The target is a TPR repeat-containing protein from Roseobacteraceae.

Target sequence: MIFAKANEPQEHIANALNENAVHLKAMGQYAEAEKLFRQALDINRATIGEAHPNYAIGLNNLAMVVKAQVRLDEAETLLRQALDITRATIGDGHPDYAIRLNNLAGVVKAQGRLDEAEPLFRQALDIDRATIGEAHPDYAIRLNNLAGVIQAQGRLAEAETLFRQALDIDRATIGDGHPDYATHLHNLAVLLVKLDRPEEARPMFVQALAIFQAILPADHPNIAGVENHIANLPPAAN

Starting nanobody (VHH), numbered sequentially along the chain: QVQLVESGGGLVQAGGSLRLSCAASGSSKDIDNMGWYRQAPGKQRELVAAIDLFGDTFYADSVKGRFTLSRDNAKNTVYLQMNSLKPEDTAVYYCNVGSGGFYWGQGTQVTVSS

This is the structural model for those sequences.
């Protein structure tokens, strides 16, 4: 394998492409973000090679926009490659490895493979507990994602406990005006509707929408997602 | 071009009431979804109350039972009725509304003296 030392001008181009792609992804422009992530990944392959932890980050970022476009088999392939590179370079006890596991588990869950997804989410959670601790906002992300697979398995009471734990951490760290808080709140509200508790869910949907409205463009998929759940609620009790 | 005009702020003694309004101009569309935010000196801006297109509401715990949102679609205006005001309610209050896009008001000062 030829390992090329990075050229500074090409590294600036790849970094700029990645920064622009991250912005496009945050704005819900997934197809355009994918084009930029692939260009950055091509530059990284030619400069730092495929046996580098930064190449695994590139694969991970590409996989997440591919997943958002519902190309789940391709996203899984990219994430398994990123996971292998991360393990081989910085080890399976590193917080970056937990990120790869969490994202792989999300794709496996989206494919309906719930029994395979749960252990991956739990492993990511265990790594984060041992490294960044339980009072870190990334730990809240892991709890929320584990709650999602637990809910999909029909274990609704356990899922509610996990969602509420994630929200408690969010309030203590990132605050209740942050988009991650709004996402986690929205997920709990959806569960509460499944539990036939729509009156408790209503203010949570309203709060999540208000937070997203304050920071996202009107055409962002998260806006439409929350609005759709609000529109499908049973009529409010008078 | 949608513009928001907040009004109804001012100085009031603790236990008093104020009614804030947020009126949209320059748009033929009703106010869709709306949130009232506040920012006290030296603190982060926080969501106080919100109302969606269907009339569902959210209230922060610190104001629940004391503040009430309402809307008048004929006037393209939303109101925040603030009762039993406390000194800790002192802040600049901002509305954030949906009306074919997302818009912020300029802010209105509410001061509650002890």
């Amino acid at each position: 394998m030829i390992f090329a030392k990075a050229n500074e001008p090409q590294e600036h181009i790849a970094n700029a492409l990645n920064e622009n792609a991250v912005h496009l992804k945050a704005m819900g422009q997934y197809a355009e973000a994918e084009k930029l992530f692939r260009q950055a990944l091509d530059i990284n392959r030619a400069t730092i090679g495929e046996a580098h932890p930064n190449y695994a980050i590139g694969l991970n970022n590409l996989a997440m926009v591919v997943k958002a476009q519902v190309r789940l088999d391709e996203a899984e392939t990219l994430l398994r490659q990123a996971l292998d590179i991360t393990r081989a370079t910085i080890g399976d006890g590193h917080p970056d490895y937990a990120i790869r596991l969490n994202n792989l588990a999300g794709v496996v869950k989206a494919q309906g493979r719930l029994d395979e997804a749960e252990p991956l989410f739990r492993q990511a959670l265990d790594i984060d507990r041992a490294t960044i601790g339980e009072a870190h906002p990334d730990y809240a992300i892991r709890l929320n994602n584990l709650a999602g697979v637990i809910q999909a398995q029909g274990r609704l009471a356990e899922a509610e406990t996990l969602f509420r734990q994630a929200l408690d951490i969010d309030r203590a760290t990132i605050g209740d005006g942050h988009p991650d808080y709004a996402t986690h709140l929205h997920n709990l509200a959806v569960l509460l509707v499944k539990l036939d508790r729509p009156e408790e869910a209503r203010p949570m949907f309203v709060q999540a929408l208000a937070i997203f409205q304050a920071i996202l463009p009107a055409d962002h998929p998260n806006i439409a997602g929350v609005e759709n759940h609000i529109a499908n609620l049973p009529p409010a009790a008078n | 071009q949608v513009q928001l005009v907040e009004s109804g702020g001012g100085l009031v003694q603790a236990g008093g009431s104020l009614r804030l309004s947020c009126a949209a101009s320059g748009s033929s569309k009703d106010i869709d979804n709306m949130g009232w935010y506040r920012q006290a000196p030296g603190k982060q801006r926080e969501l106080v109350a919100a109302i969606d297109l269907f009339g569902d509401t959210f209230y922060a715990d610190s104001v629940k039972g004391r503040f009430t949102l309402s809307r008048d679609n004929a006037k393209n205006t939303v109101y925040l009725q603030m009762n039993s005001l406390k000194p800790e309610d002192t802040a600049v209050y901002y509305c954030n509304v949906g009306s074919g896009g997302f818009y912020w008001g300029q802010g209105t000062q509410v001061t509650v003296s002890s």

Every structure here is predicted, and each verdict on binding comes from a computed assessment of that structure's interface, not from measurement.

## Step 1: Position 32

What happens when the nanobody's CDR1 trades an acid for a base in Asp32Arg? The variant comes out ahead in the prediction.

Asp32 sits close to the target's Glu227, placing like charges together. Arg32 forms a salt bridge with that same glutamate. Turning a repulsion into an attraction is the likely source of the gain, and Arg32 enters the working design.

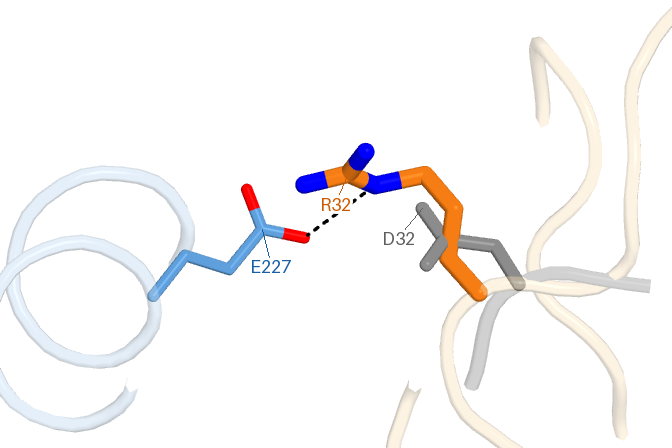
Asp32Arg beside the target's Glu227, with the old side chain in gray, the new one in orange and target residues in blue. Dashes in these pictures mark polar contacts in a single prediction; the text follows the consensus of the predictions, so the two can differ.

## Step 2: Position 58

How does adding a hydroxyl in CDR2, through Phe58Tyr, affect the design? It makes a poorer predicted binder.

Phe58 rests against the target's helical residues Val206 and Gln207. Tyr58 keeps those contacts, reaches Pro203 and hydrogen-bonds to Gln207, so the contacts alone do not explain the decline. A new hydrogen bond need not be a net gain, since polar groups give up water to make it. Phe58 stays.

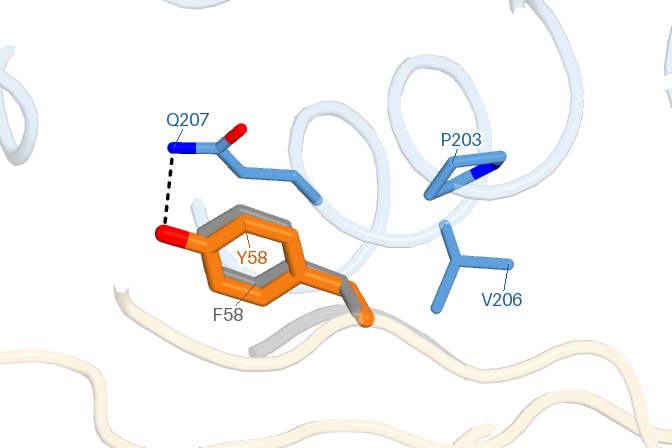
Phe58Tyr with the target's Pro203, Val206 and Gln207.

## Step 3: Position 33

What follows from Asn33Val, which puts a branched hydrophobic side chain into CDR1? The prediction places it behind the working design.

Asn33 lies against the target's Leu209 and makes a backbone hydrogen bond to Gln213. Val33 retains both and adds packing with Ala210 and Gln213, while the binder's Arg32 settles against Glu227. In CDR3, however, Asn96 loses its backbone hydrogen bond to Gln213, and Phe102 loses contact with the target's Pro217. The local gains may come at the cost of fit elsewhere, and Asn33 is retained.

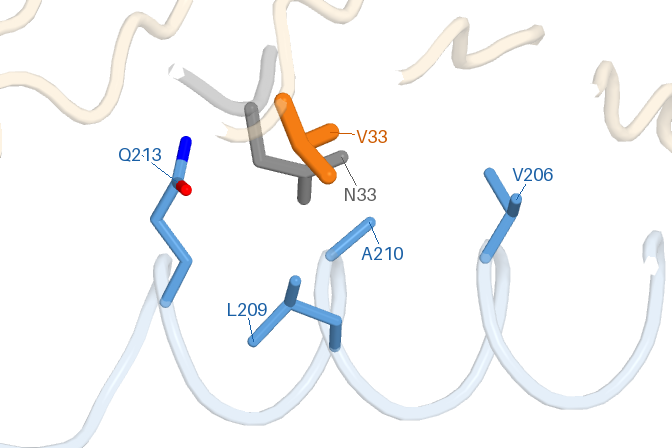
Asn33Val with the target's Val206, Leu209, Ala210 and Gln213.

## Step 4: Positions 32 and 102

How does the design fare with Arg32Thr + Phe102Tyr, in CDR1 and CDR3? It falls far behind in the prediction.

Thr32 has no lasting contact with the target, so the salt bridge to Glu227 is gone. Phe102 lies across the target's Gln213, Leu216, Pro217, Ala218 and Ile223, a largely nonpolar patch around a loop, whereas Tyr102 misses Leu216 and Pro217. The binder's Asn33 and Asn96 also lose their backbone hydrogen bonds to Gln213. Either replacement could contribute, and neither is kept.

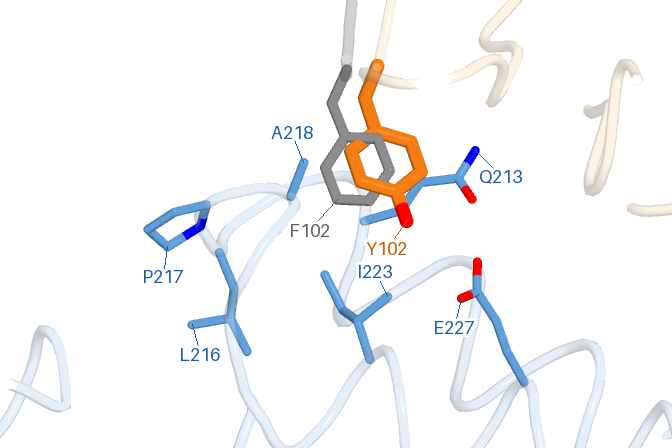
Phe102Tyr with the target's Gln213, Leu216, Pro217, Ala218, Ile223 and Glu227.

## Step 5: Positions 50 and 58

What comes of enlarging two CDR2 side chains with Ala50Ser + Phe58Trp? The result is a much poorer predicted binder.

In the working design, Ala50 grazes the target's Val206 and Ala210, and Phe58 covers Val206 and Gln207. The variant cannot be placed reliably on the target, leaving no new contacts to interpret. A bulky indole or an added hydroxyl might fit badly against this helix, but the pair cannot tell us which. Both are dropped.

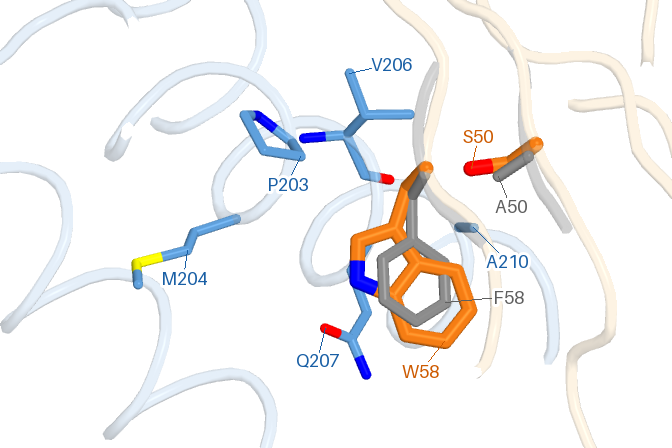
Ala50Ser + Phe58Trp laid onto the earlier design's pose, with the target's Pro203, Met204, Val206, Gln207 and Ala210.

## Step 6: Positions 34 and 102

Where does Met34Ile + Phe102Ser, spanning CDR1 and CDR3, leave the design? It comes out about level in the prediction.

Met34 only brushes the target's Gln213, and Ile34 makes no consistent contact. Ser102 gives up the phenylalanine's whole patch and merely skims Ala214. The hydrogen bonds from the binder's Asn33 and Asn96 to Gln213 disappear too. These losses do not account for an even result, which cautions against calling the ring or those bonds indispensable. The working design is unchanged.

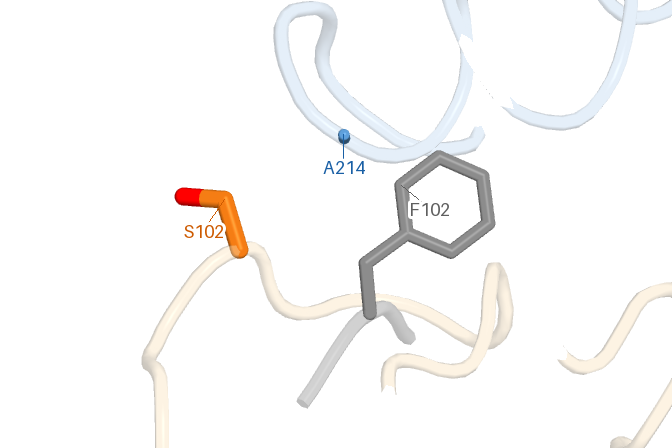
Phe102Ser near the target's Ala214, with the old binder laid onto the new pose.

## Step 7: Position 56

What does one extra methylene in CDR2, Asp56Glu, do? It puts the design far behind in the prediction.

Asp56 nestles against the target's Arg202 and forms a salt bridge with it. Glutamate carries the same charge, yet the modelled complex no longer has a dependable arrangement. This suggests that the reach and geometry of the side chain matter as well as its charge. Asp56 remains.

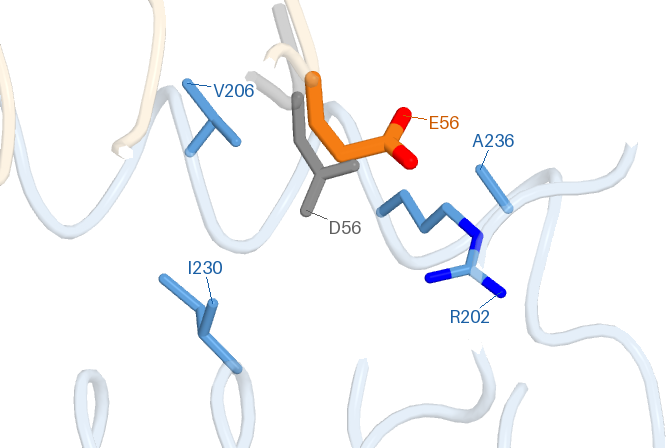
Asp56Glu with the target's Arg202, Val206, Ile230 and Ala236.

## Step 8: Position 56 again

And what about an aromatic residue there, Asp56Tyr? This too is a much poorer predicted binder.

Tyrosine can stack against arginine, but it cannot reproduce the aspartate's salt bridge to the target's Arg202, and again the binder's placement is uncertain. Taken with the glutamate result, this points to a preference for a short acidic side chain, so the working design keeps Asp56.

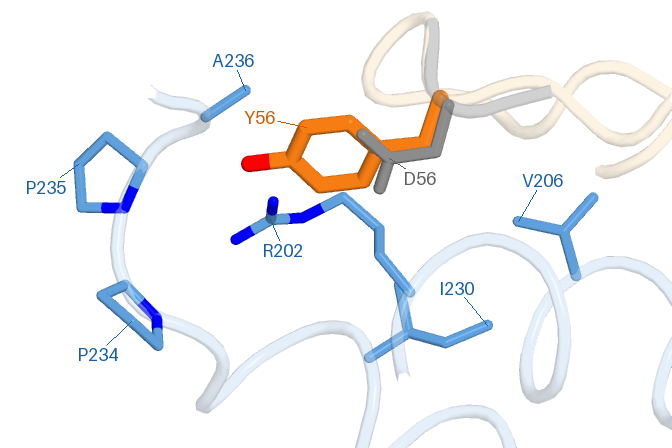
Asp56Tyr with the target's Arg202, Val206, Ile230, Pro234, Pro235 and Ala236.

## Step 9: Positions 51 and 52

How do the neighboring CDR2 replacements Ile51Val + Asp52Leu perform? The prediction puts them well behind, by a large margin.

Ile51 has only a glancing contact with the target's Val206, while Asp52 sits against it. Leucine might seem a natural partner for valine, but the variant finds no trustworthy binding position. Leu52 may crowd the site, or Val51 may alter the support beneath the loop. Neither is carried forward.

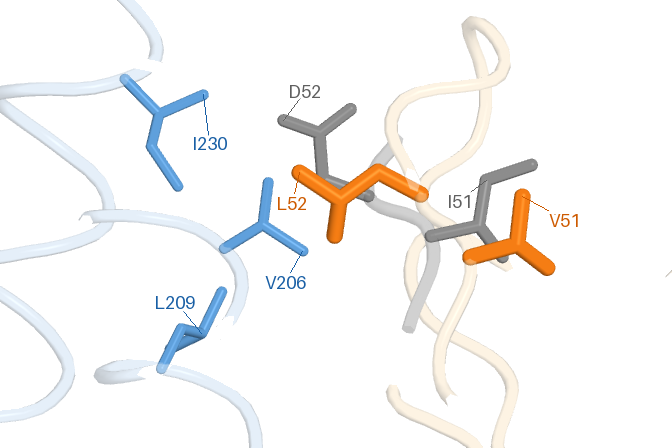
Ile51Val + Asp52Leu with the target's Val206, Leu209 and Ile230.

## Step 10: Positions 32 and 102 again

What is the effect of Arg32Asn + Phe102Val? Together they make a far poorer predicted binder.

Asn32 still reaches the target's Glu227, but with a neutral hydrogen bond in place of the salt bridge. The smaller Val102 keeps Gln213 and Ala218 while losing Leu216, Pro217 and Ile223. The binder shifts on the target, and its Asn33 and Asn96 lose their backbone hydrogen bonds to Gln213. Weakening both sites at once plausibly explains the drop, and the pair is set aside.

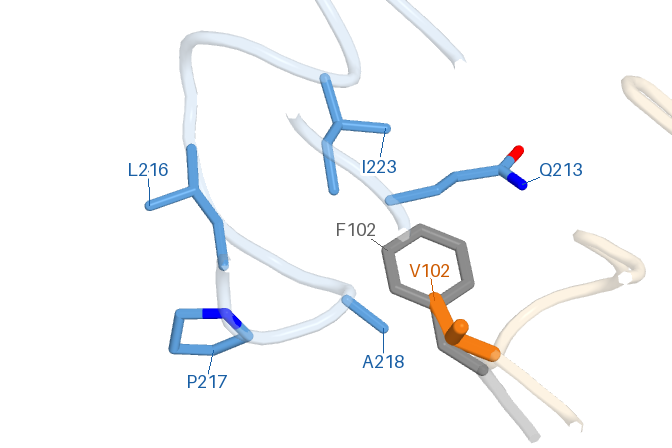
Phe102Val with the target's Gln213, Leu216, Pro217, Ala218 and Ile223.

## Step 11: Position 97

What happens when Val97Phe adds a ring near the start of CDR3? The design lands far behind in the prediction.

Val97 lightly touches the target's Gln213, while Phe97 has no persistent target contact. The binder's Phe102 gains Ala214 and Ile215, but the hydrogen bonds from Asn33 and Asn96 to Gln213 vanish. Since step 6 loses those bonds without penalty, they are unlikely to be the whole explanation. The larger ring may reshape CDR3 unfavorably, and Val97 stays.

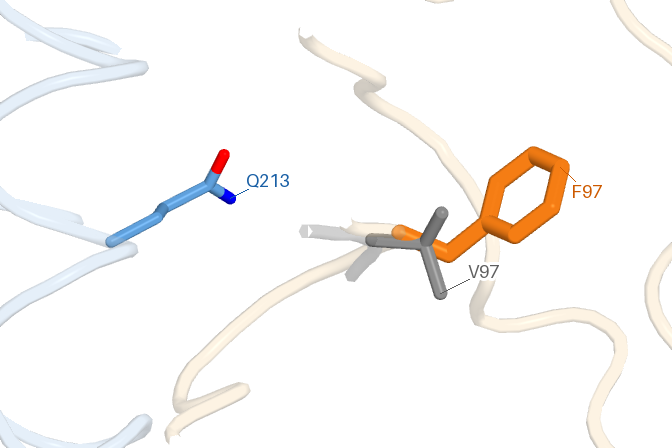
Val97Phe beside the target's Gln213.

## Step 12: A third pairing at 32 and 102

How does Arg32Pro + Phe102Arg compare with the working design? It is a poorer predicted binder.

Pro32 lies just within reach of the target's Glu227 and has no charge to offer it. Arg102 makes no stable contact, leaving the phenylalanine's patch uncovered. The binder's Asn96 loses its hydrogen bonds to Gln213, and Asn33 exchanges its backbone bond to that residue for a different hydrogen bond. The result fits a preference for arginine at 32 without isolating it, and both replacements are discarded.

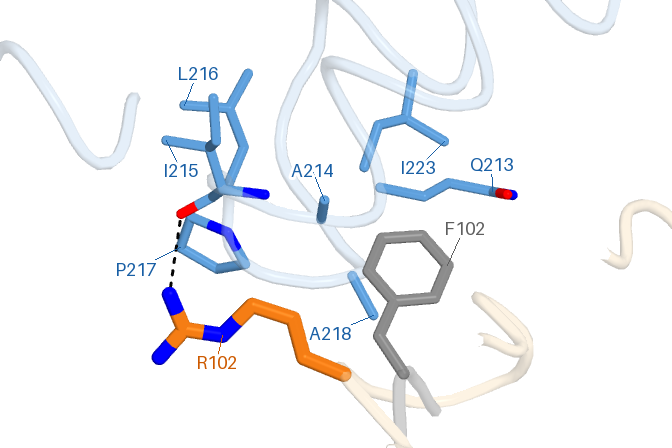
Phe102Arg with the target's Gln213, Ala214, Ile215, Leu216, Pro217, Ala218 and Ile223.

## Step 13: Positions 52 and 53

What does Asp52Ser + Leu53Arg do in CDR2? This pair comes out ahead in the prediction.

Where Asp52 presses against the target's Val206, the smaller Ser52 only brushes Val206 and Ile230. Neither Leu53 nor Arg53 holds a steady contact. Removing a charge from beside a hydrophobic surface could help, and a small residue succeeding here is consistent with crowding by leucine in step 9. Arg53 might also act indirectly, so credit cannot be divided. Both join the working design.

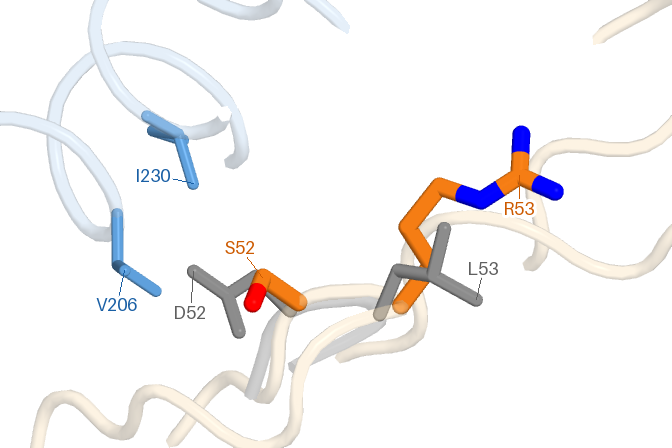
Asp52Ser + Leu53Arg with the target's Val206 and Ile230.

## Step 14: Position 102

How does Phe102Tyr fare on its own? It trails the updated working design in the prediction.

Tyr102 covers the same target residues as Phe102: Gln213, Leu216, Pro217, Ala218 and Ile223. Elsewhere, the binder's Arg32 gains packing against Glu227, while Asn33 loses a hydrogen bond that it makes to Glu227 in the working design. That loss may matter, or the hydroxyl may suit this mostly nonpolar patch poorly when a ring holds it there. Phe102 is retained.

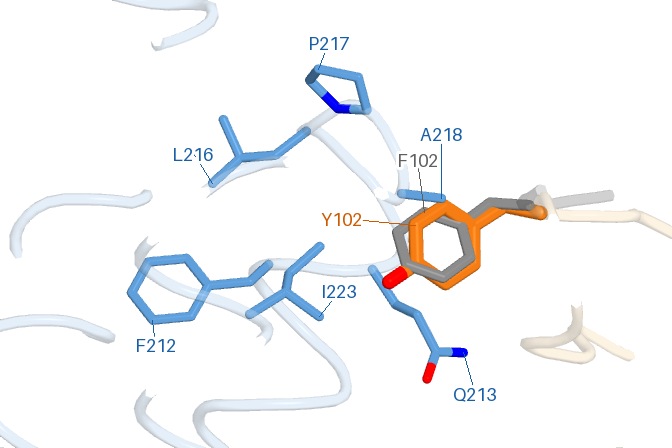
Phe102Tyr with the target's Phe212, Gln213, Leu216, Pro217, Ala218 and Ile223.

## Step 15: Positions 33 and 54

What results from Asn33Gln + Phe54Arg, in CDR1 and CDR2? The variant is a better predicted binder.

Gln33 keeps the contact with the target's Leu209 and the backbone hydrogen bond to Gln213. It gives up the bond to Glu227 but forms one to the backbone of Val206, which the valine side chain of step 3 could not do.

Phe54 leans on the target's Ile230 and Ala231 at the end of a helix. Arg54 instead hydrogen-bonds to the backbone of Ile230, Ala231 and Leu233, and lies against Leu233. Exposed carbonyls at a helix end are good partners for arginine, which may offset its closeness to the target's like-charged Arg202. Both replacements are carried forward, their separate contributions unknown.

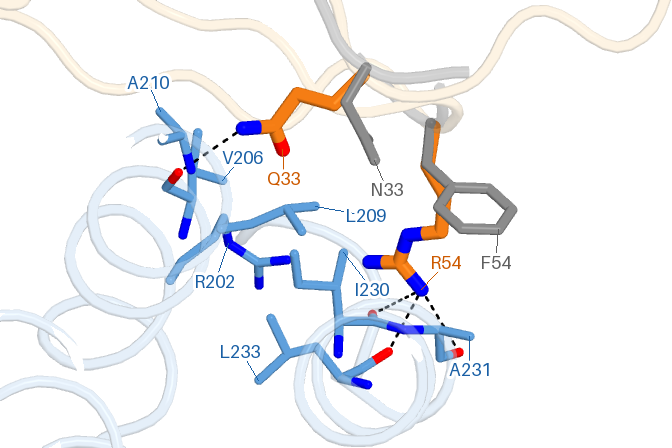
Asn33Gln + Phe54Arg with the target's Arg202, Val206, Leu209, Ala210, Ile230, Ala231 and Leu233.

## Step 16: Position 101

What changes when Gly101Met adds a side chain to CDR3? The variant is neither ahead nor behind in the prediction.

Like Gly101, Met101 only grazes the target's Ala218, so the added bulk seems to find little to grip. The binder's framework residue Tyr37 gains packing with the target's Ala210, to no evident benefit. Gly101 stays.

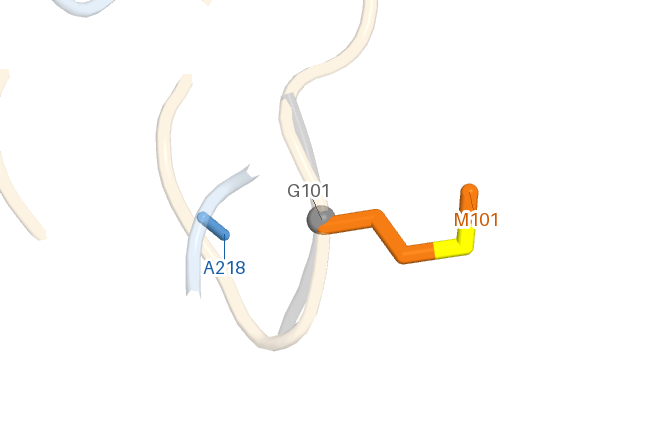
Gly101Met beside the target's Ala218.

## The final design

The best design overall is the one from step 15, carrying Asp32Arg + Asn33Gln + Asp52Ser + Leu53Arg + Phe54Arg. It is a far better predicted binder than the starting nanobody, and its interface is modelled with confidence.

Final sequence: QVQLVESGGGLVQAGGSLRLSCAASGSSKDIRQMGWYRQAPGKQRELVAAISRRGDTFYADSVKGRFTLSRDNAKNTVYLQMNSLKPEDTAVYYCNVGSGGFYWGQGTQVTVSS

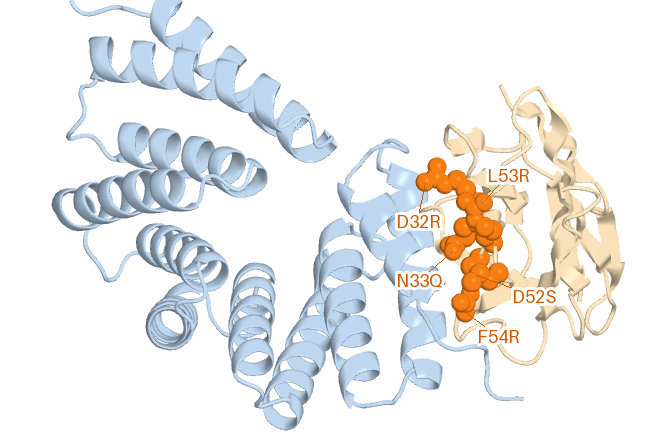
The whole final complex, with the target in pale blue, the binder in pale orange and side chains that differ from the start as orange spheres.

## What this target wants

The predictions favor matched charges at two sites: the binder's Arg32 opposite the target's Glu227, and the short, acidic Asp56 opposite Arg202. They also favor Gln33 and Arg54 as a pair, both long polar side chains that hydrogen-bond to the target's backbone, and a small Ser52 accompanied by Arg53.

Phenylalanine is preferred to tyrosine at binder position 58, against the target's Pro203, Val206 and Gln207, and at 102, over the patch from Gln213 to Ile223. The level result for Ser102 with Ile34 shows that the latter ring is not essential in every setting. Asn96 hydrogen-bonds to the target's Gln213, while the framework's Tyr37, Leu47 and Trp104 cover Gln207, Ala210 and Ala214. None of these binder residues is varied, so their ideal side chains remain open.

The predictions argue against an acid at 32, valine at 33, a longer or aromatic residue at 56 and a bulky ring at 97. The paired replacements also counsel caution with leucine at 52 and tryptophan at 58. On this surface, the modelled gains go with suitable charge and well-placed backbone hydrogen bonds, and extra contact alone is a poor guide.